Mutating a minibinder against a gammaproteobacterial transcriptional regulator

Our target was a transcriptional regulator from Gammaproteobacteria, or possibly one domain of it, with this sequence: MLKVIDVDFVSDHTLELTFNDGYQGYADLSVYFKKAPFSEIKDFKRFSLTRDGSLNWDGNELTAATLRDITKGSQKSVELSFNVQEMEAVIKQASWESMMEGRPDILQAAIRSYVEQFGHGQVIAKAGIKSRTSAYRSLKPETTPNFGTLVQLGHAVIELAKDRTVANKEPRI

The starting design was a minibinder of 64 residues: MSDAERLESFLRFLERLVRGRYGRSPDVDEFMESARRQVQYDEGSPEEIEDRLMLKLQKFFRRQ

Backbone model:
């Protein structure tokens, strides 16, 4: 199902949209904001991204499909070139913040994001984890994670990034 | 331990990370403003919002 997954304000009635299929571009919404009901909206930047991947202003919704039809952009390939130093900085900061807050959710979110990008199967294999269920549970925020498993997953995503850097030389930042 | 408190901690994480790497700049300010609006207005569980914010962070890094 097509969904908007990221939105950035550009100017006037223009947003930059990212869709769940990797399409990214600019949408000029002025045509909608010239007419009722959207013309009554006072703060264009005060929108919410819904669970269905639509945008909502005070109960007035534009669906992902409608937004896609007017988005001028391109399919962005999911480029798996990673900056290893960047990933290390993210995991380092997330680890510290989780310890400061006494909760694993910040670290879990950081590692889960990279696991999703490399693919669960590849990361679990690299980590040497025998139980896919244990790996999945360690990334869920409302459980008590197995710390050893979480560490194995974090290590594995960094090692996968290093392997690709060696294979492809140092990728661009 | 409210959802709001959890997401505020996540925003602090993002802010410390991006300011630590890139200093204070208009790009960093825009990133943080967008992230704060997303926390304030977006629908979803804290986990779903965190996952979206991680995607926003990764997009920000690619542009730096």
């Amino acid at each position: 199902m097509l969904k908007v997954i990221d939105v950035d304000f550009v100017s006037d009635h223009t947003l930059e949209l990212t869709f769940n299929d990797g399409y990214q571009g600019y949408a000029d919404l002025s045509v909608y904001f010239k007419k009722a009901p959207f013309s009554e909206i006072k703060d264009f930047k005060r929108f919410s991204l819904t669970r269905d991947g639509s945008l909502n202003w005070d109960g007035n919704e534009l669906t992902a499909a409608t937004l896609r039809d007017i988005t001028k952009g391109s399919q962005k390939s999911v480029e798996l070139s990673f900056n290893v130093q960047e990933m290390e900085a993210v995991i380092k900061q997330a680890s510290w913040e989780s310890m400061m807050e006494g909760r694993p959710d910040i670290l879990q979110a950081a590692i889960r994001s990279y696991v999703e990008q490399f693919g669960h199967g590849q990361v679990i294999a690299k980590a040497g984890i025998k139980s896919r269920t244990s790996a999945y549970r360690s990334l869920k925020p409302e459980t008590t994670p197995n710390f050893g498993t979480l560490v194995q997953l974090g290590h594995a995503v960094i090692e996968l990034a290093k392997d690709r850097t060696v294979a492809n030389k140092e990728p661009r930042i | 331990m409210s959802d709001a408190e959890r997401l505020e901690s996540f925003l602090r994480f993002l802010e410390r990370l991006v300011r630590g790497r890139y200093g204070r700049s208009p790009d960093v300010d825009e990133f943080m403003e967008s992230a704060r609006r997303q926390v304030q207005y977006d629908e979803g569980s804290p986990e779903e919002i965190e996952d979206r914010l991680m995607l926003k962070l990764q997009k920000f890094f690619r542009r730096q």

Every structure and every change in binding that I describe came from a computational prediction, and none was observed in an experiment.

Step 1 made two mutations in the binder's third helix, M54V and K59N. M54 rested against the target's A110 and S113, and K59 formed salt bridges with its D6 and D8. Predicted affinity fell, so the starting design remained the template, meaning the best design so far. V54 reached only S113, while N59 hydrogen-bonded to the target's D6, T18 and Q24. Reduced packing and lost charge pairing were both plausible costs, and this step could not separate them.

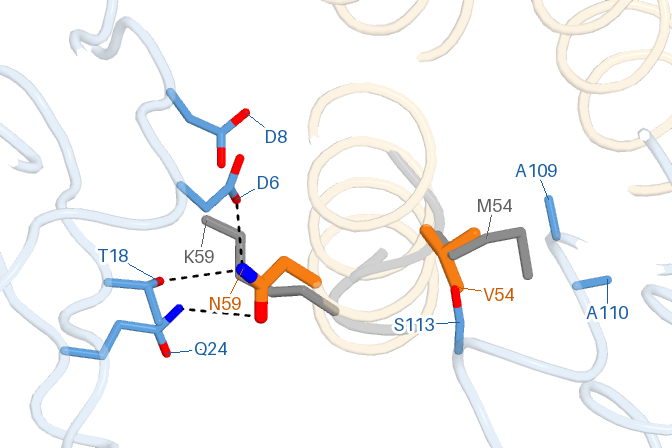
K59N and M54V, with old side chains in gray, new ones in orange, and target residues D6, D8, T18, Q24, A109, A110 and S113 in blue. Each close-up shows one of several predicted models, with close polar atoms joined by dashes; some don't hold up in repeat predictions, and the text doesn't count them.

In step 2, the mutation was Q58F, on the same helix, where the glutamine hydrogen-bonded to the target's S113 and Q117. The design was predicted to bind more tightly and became the template. The new ring lay against both of those residues and also reached the target's F82 and Y114. Burying a large nonpolar surface beside aromatic neighbors was probably worth more than hydrogen bonds that water could also supply.

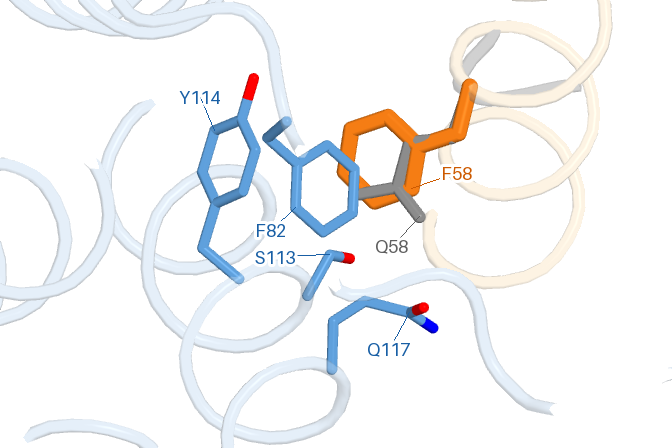
Q58F among the target's F82, S113, Y114 and Q117.

Step 3 paired F13L in the first helix with E47M in the third. F13 sat against the target's Q93, A94, E97 and I106, and E47 against its P141. Computed binding went down, and both mutations were dropped. L13 kept the same neighbors and M47 added the target's R112, but the binder's F10 and L17 lost touch with I106 and A89, respectively. The smaller leucine may have loosened the fit of the first helix, although E47M could also have been responsible.

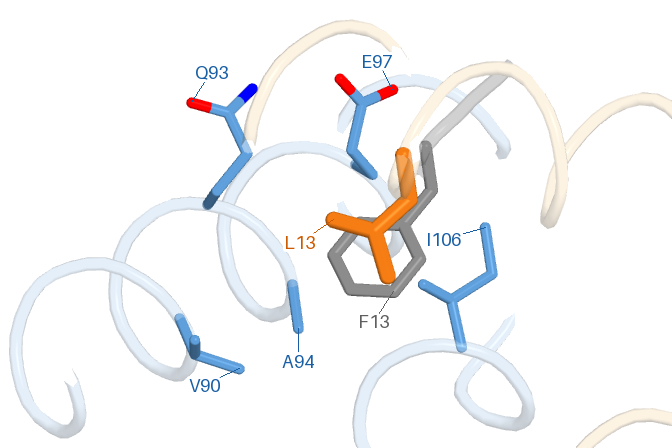
F13L beside target residues V90, Q93, A94, E97 and I106.

Step 4 tried F61L, near the end of the third helix, where the phenylalanine touched the target's E86 and V90. Predicted affinity hardly moved, and the template stayed. L61 touched only E86, while the binder's L57 now met V90, perhaps making up for the missing ring.

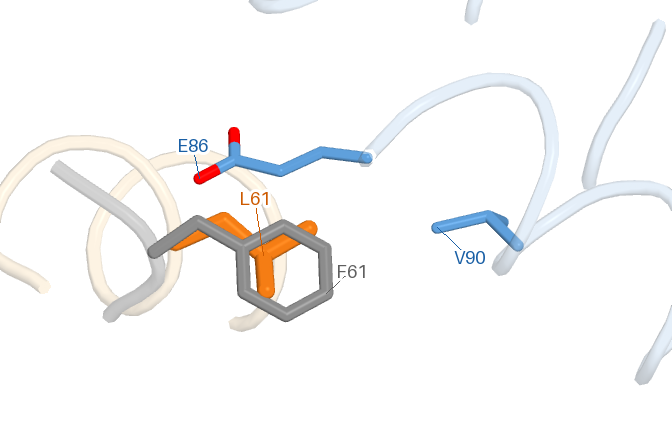
F61L with the target's E86 and V90.

Step 5 combined D42Y, in the loop after the second helix, with D51H in the third. D42 leaned on the target's L49 and hydrogen-bonded to its backbone, and D51 formed a salt bridge with the target's R112. Computed binding stayed about level, so neither was kept. Y42 lay against the target's F47 and L49 and bonded to the backbone of V7. H51 exchanged the salt bridge for a hydrogen bond to S113 and contact with E116. Since the binder's K56, K59 and R63 each lost a polar interaction, gains and losses may have canceled.

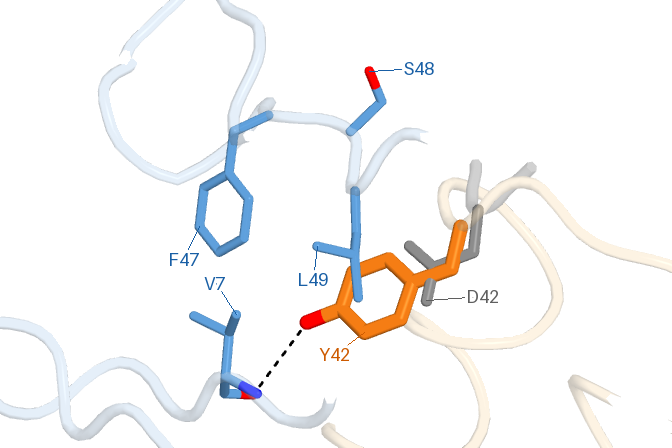
D42Y near target residues V7, F47, S48 and L49.

In step 6, the mutations were Y41R and I49V. Y41, at the end of the second helix, touched the target's R46 and S48 and hydrogen-bonded to R46, while the binder's I49 had no lasting contact with the target. The design was predicted to bind about as tightly as the template, which was retained. V49 also stayed off the interface. R41 met the target's F47 and made a backbone-to-backbone hydrogen bond with its L49, so arginine's long stem may have been an adequate substitute for the ring.

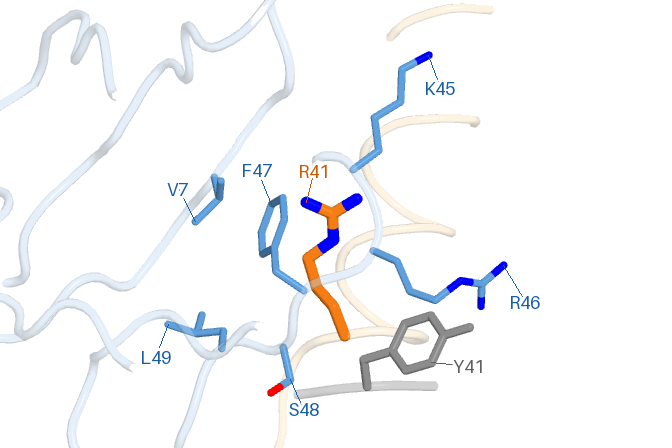
Y41R alongside the target's V7 and K45 through L49.

Step 7 put D42Q and S45P into the loop between the second and third helices. D42 had its contact and backbone hydrogen bond with the target's L49, and S45 only grazed the target's R51. Predicted affinity rose, and both mutations joined F58 in the template. Q42 still touched L49, without the hydrogen bond, and P45 settled against R51. Nearby, the binder's S34 and Q38 gained hydrogen bonds to the target's D8 and I5 backbone, respectively, and Y41 left R46 and S48. Proline may have stiffened the loop in a useful shape, or removing the aspartate's charge may have helped, but neither mutation was tried alone.

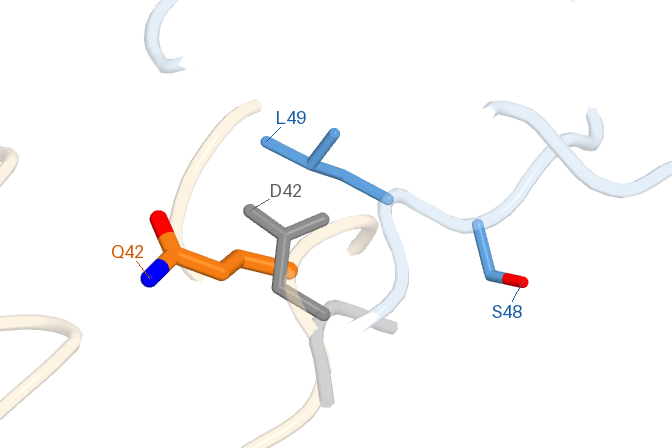
D42Q next to the target's S48 and L49.

Step 8 made R62S, near the binder's C-terminus, where the arginine had no regular partner on the target. There was little change in computed binding, and the mutation was left behind. S62 touched the target's L80 and hydrogen-bonded to the backbone of S81. Any benefit may have been offset when the binder's K59 lost its salt bridge to D8.

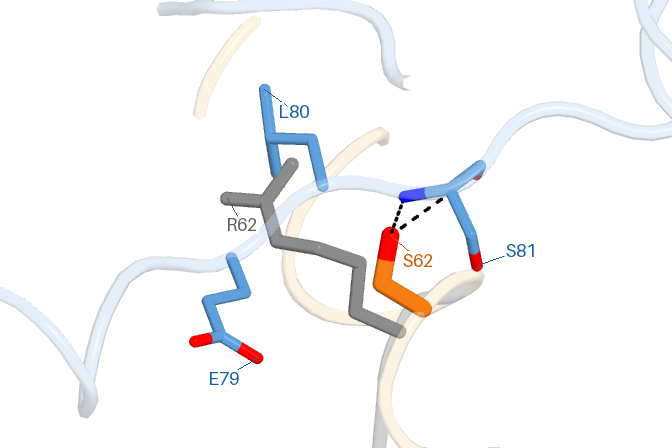
R62S with target residues E79, L80 and S81.

Step 9 turned to R37Q in the second helix, where the arginine hydrogen-bonded to the backbone of the target's K45. Predicted affinity held roughly steady, and the template was unchanged. Q37 made no persistent contact with the target, which suggested that the original bond had contributed little.

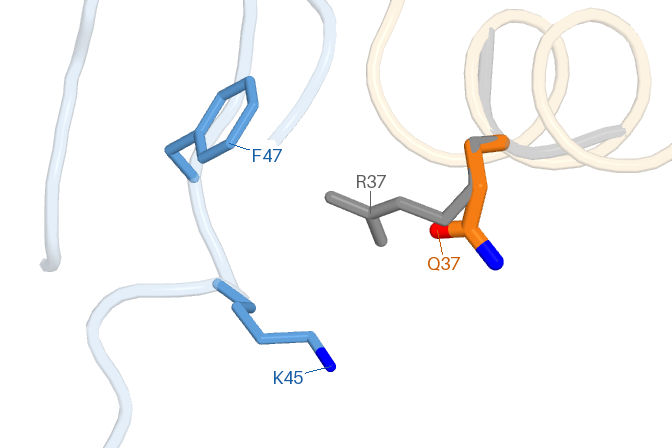
R37Q near the target's K45 and F47.

Step 10 introduced Y41E and K56E. In this template, Y41 lay against the target's V7, F47 and L49, with hydrogen bonds to the backbones of V7 and L49. K56, in the third helix, formed salt bridges with the target's D6 and D8. Computed binding went down sharply, and the pair was discarded. E41 merely brushed the target's R46, E56 had no stable partner, and the binder's S34, R37 and Q38 lost their hydrogen bonds to the target. Removing a ring from a nonpolar patch while placing negative charge near two aspartates probably unsettled this whole side of the interface, though each mutation's share was unknown.

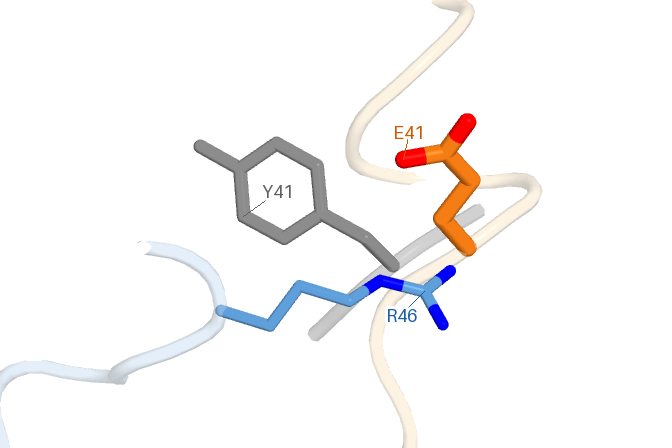
Y41E and the target's R46, with the old binder overlaid on the new pose.

In step 11, R21L in the first helix came with L55F in the third. R21 rested on the target's E86 and A89, and L55 just reached its I5 and Q117. The result was much the same predicted affinity, so the template stood. L21 kept only A89, while F55 spread over the target's I5, D6 and T18. The extra packing may have been balanced by losses, including the hydrogen bonds from the binder's Q38 and R63.

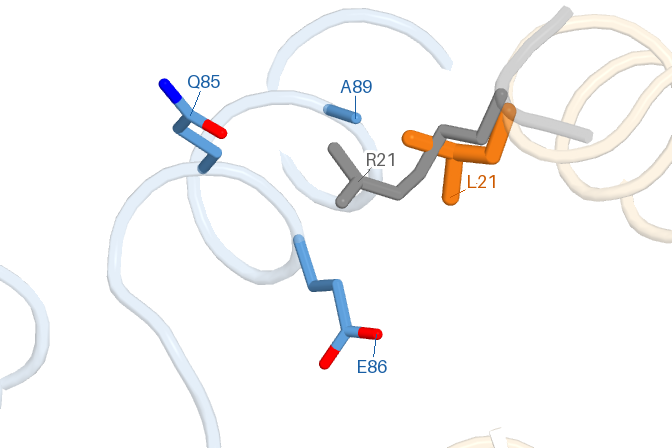
R21L beside target residues Q85, E86 and A89.

Step 12 was F58L, replacing the ring that sat among the target's F82, S113, Y114 and Q117. This design was predicted to bind more weakly, and F58 stayed. Leucine held on to Y114 and Q117 but lost F82 and S113. Being nonpolar was apparently not enough here, and the reach and flat face of the ring seemed to matter.

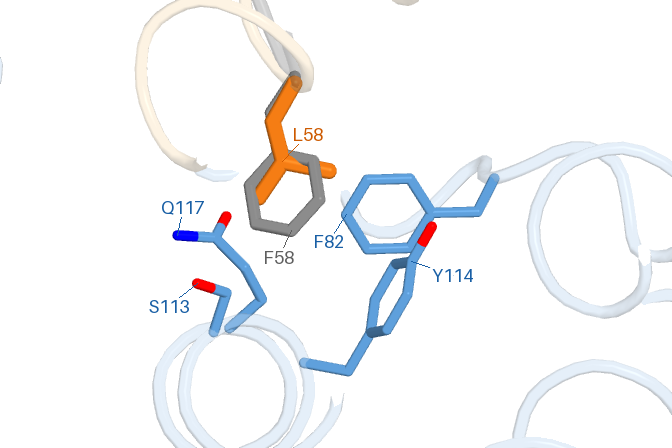
F58L among the target's F82, S113, Y114 and Q117.

Step 13 joined R21K with G44A. R21 touched the target's E86 and A89, and G44, in the binder's loop, had a glancing contact with the target's R51. Predicted affinity fell, and neither mutation went forward. K21 kept only E86, and A44 had no lasting contact. The binder's Y41 also came away from the target's V7, and E43 stopped packing against S48 and L49. Glycine allows backbone shapes that alanine resists, so a distorted loop was a plausible cause, though R21K could not be excluded.

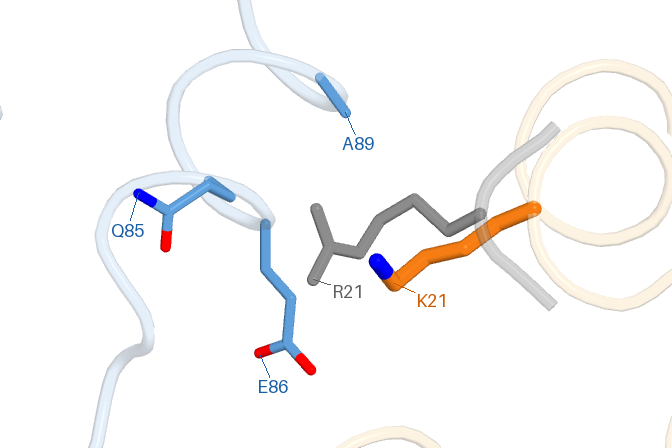
R21K with the target's Q85, E86 and A89.

Step 14 reversed a charge with D51K, at the aspartate that paired with the target's R112. Computed binding went down, leaving the template in place. K51 found a new salt bridge with the target's E116, but the binder's E48 lost its own with the target's R51, and Q38 lost its hydrogen bond. A positive charge so close to R112 may have cost more than the new pairing returned.

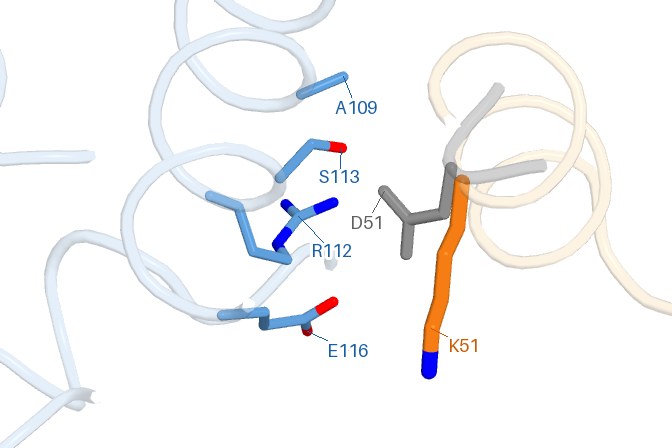
D51K near target residues A109, R112, S113 and E116.

Step 15 tested R19V and F61Q. R19, in the first helix, had no consistent contact with the target, and F61 lay on the target's E86 and V90. Predicted affinity was essentially unchanged, and neither was adopted. V19 remained off the interface, and Q61 touched only E86. As with leucine earlier, losing this ring's contact with V90 seemed to matter little.

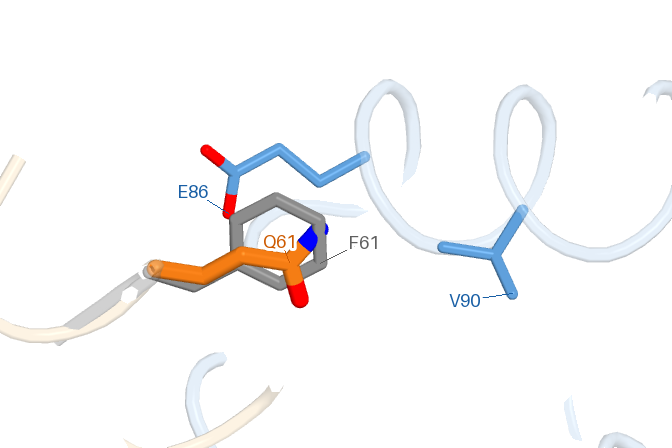
F61Q beside the target's E86 and V90.

In step 16, the mutations were R6Y and F58R. R6, early in the first helix, lay against the target's D105 and formed a salt bridge with it, while F58 touched the target's F82, S113, Y114 and Q117. The design was predicted to bind far more weakly and was set aside. Y6 touched the target's R103 and D105 and bonded to R103 through its own backbone, but had no charge to pair. R58 hydrogen-bonded to S113 and Q117, as the original glutamine had, and lost F82 and Y114. A cost from lost aromatic packing fitted the other results at position 58, although R6Y may have added to it.

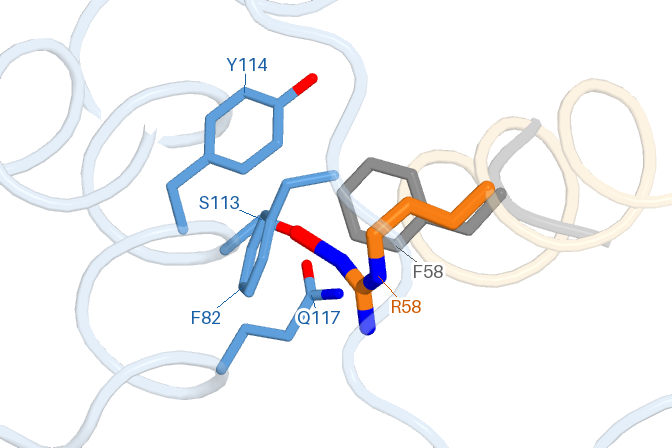
F58R with target residues F82, S113, Y114 and Q117.

Step 17 made L17S in the first helix, where the leucine nestled against the target's A89, V90 and Q93. Computed binding remained about where it was, and L17 was retained. Serine only skimmed V90 and Q93, but the binder's F13, R16 and Y22 picked up contacts with V90, Q93 and E86, respectively. These neighbors may have compensated for the smaller side chain.

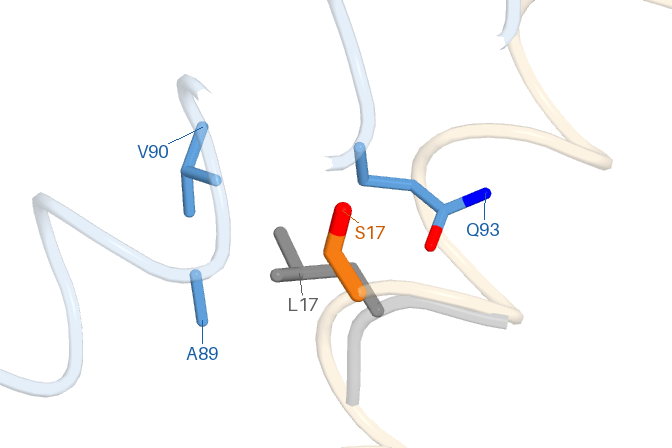
L17S facing the target's A89, V90 and Q93.

Step 18 combined D51E and R63Q in the third helix. D51 paired with the target's R112, and R63 had a salt bridge to the target's E16 and a hydrogen bond to its Q24. Predicted affinity showed no clear change, and the template stayed. E51 lost the pairing and sat near the target's like-charged E116, while Q63 had no regular partner. The contacts did not explain why those losses were tolerated.

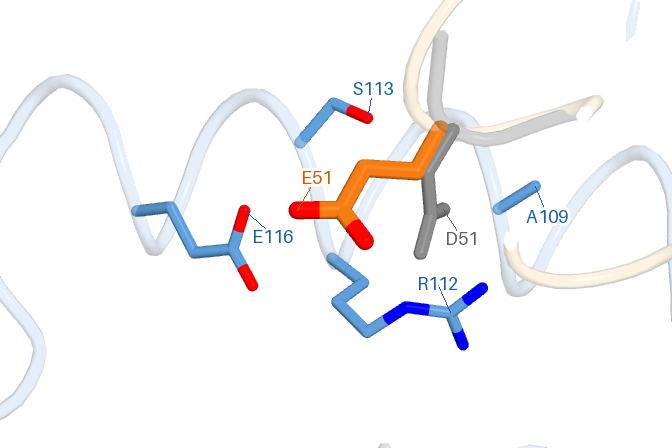
D51E alongside target residues A109, R112, S113 and E116.

The best design overall was therefore the template from step 7, which carried Q58F, D42Q and S45P and was predicted to bind more tightly than the start. This was its sequence: MSDAERLESFLRFLERLVRGRYGRSPDVDEFMESARRQVQYQEGPPEEIEDRLMLKLFKFFRRQ

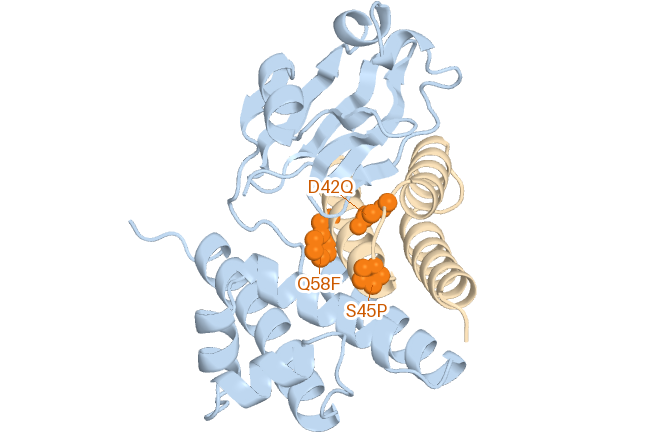
The whole final complex, with the target in pale blue, the binder in pale orange, and side chains that differ from the start as orange spheres.

So what did this target want from a binder? Most clearly, the predictions favored an aromatic ring at binder position 58, against the target's F82 and Y114, where phenylalanine outperformed both glutamine and leucine. They also favored Q42 and P45 together, in the loop beside the target's L49 and R51. At binder position 51, aspartate suited the target's R112. Histidine and glutamate were tolerated there in paired mutations but lysine alone was not, so avoiding positive charge seemed more important than keeping the salt bridge.

The other preferences came from paired mutations and were less certain. The predictions favored keeping bulky nonpolar side chains at F13 and M54 against the target's helices, a large side chain such as tyrosine or arginine at position 41, and glycine at 44. They also favored positive charges at K56 and K59, facing the target's D6 and D8, and possibly at R6, facing its D105. Binder positions 17, 37, 61 and 62 were more forgiving. The changes most worth avoiding, by these predictions, were glutamates at both 41 and 56, and giving up the ring at 58 together with the arginine at 6.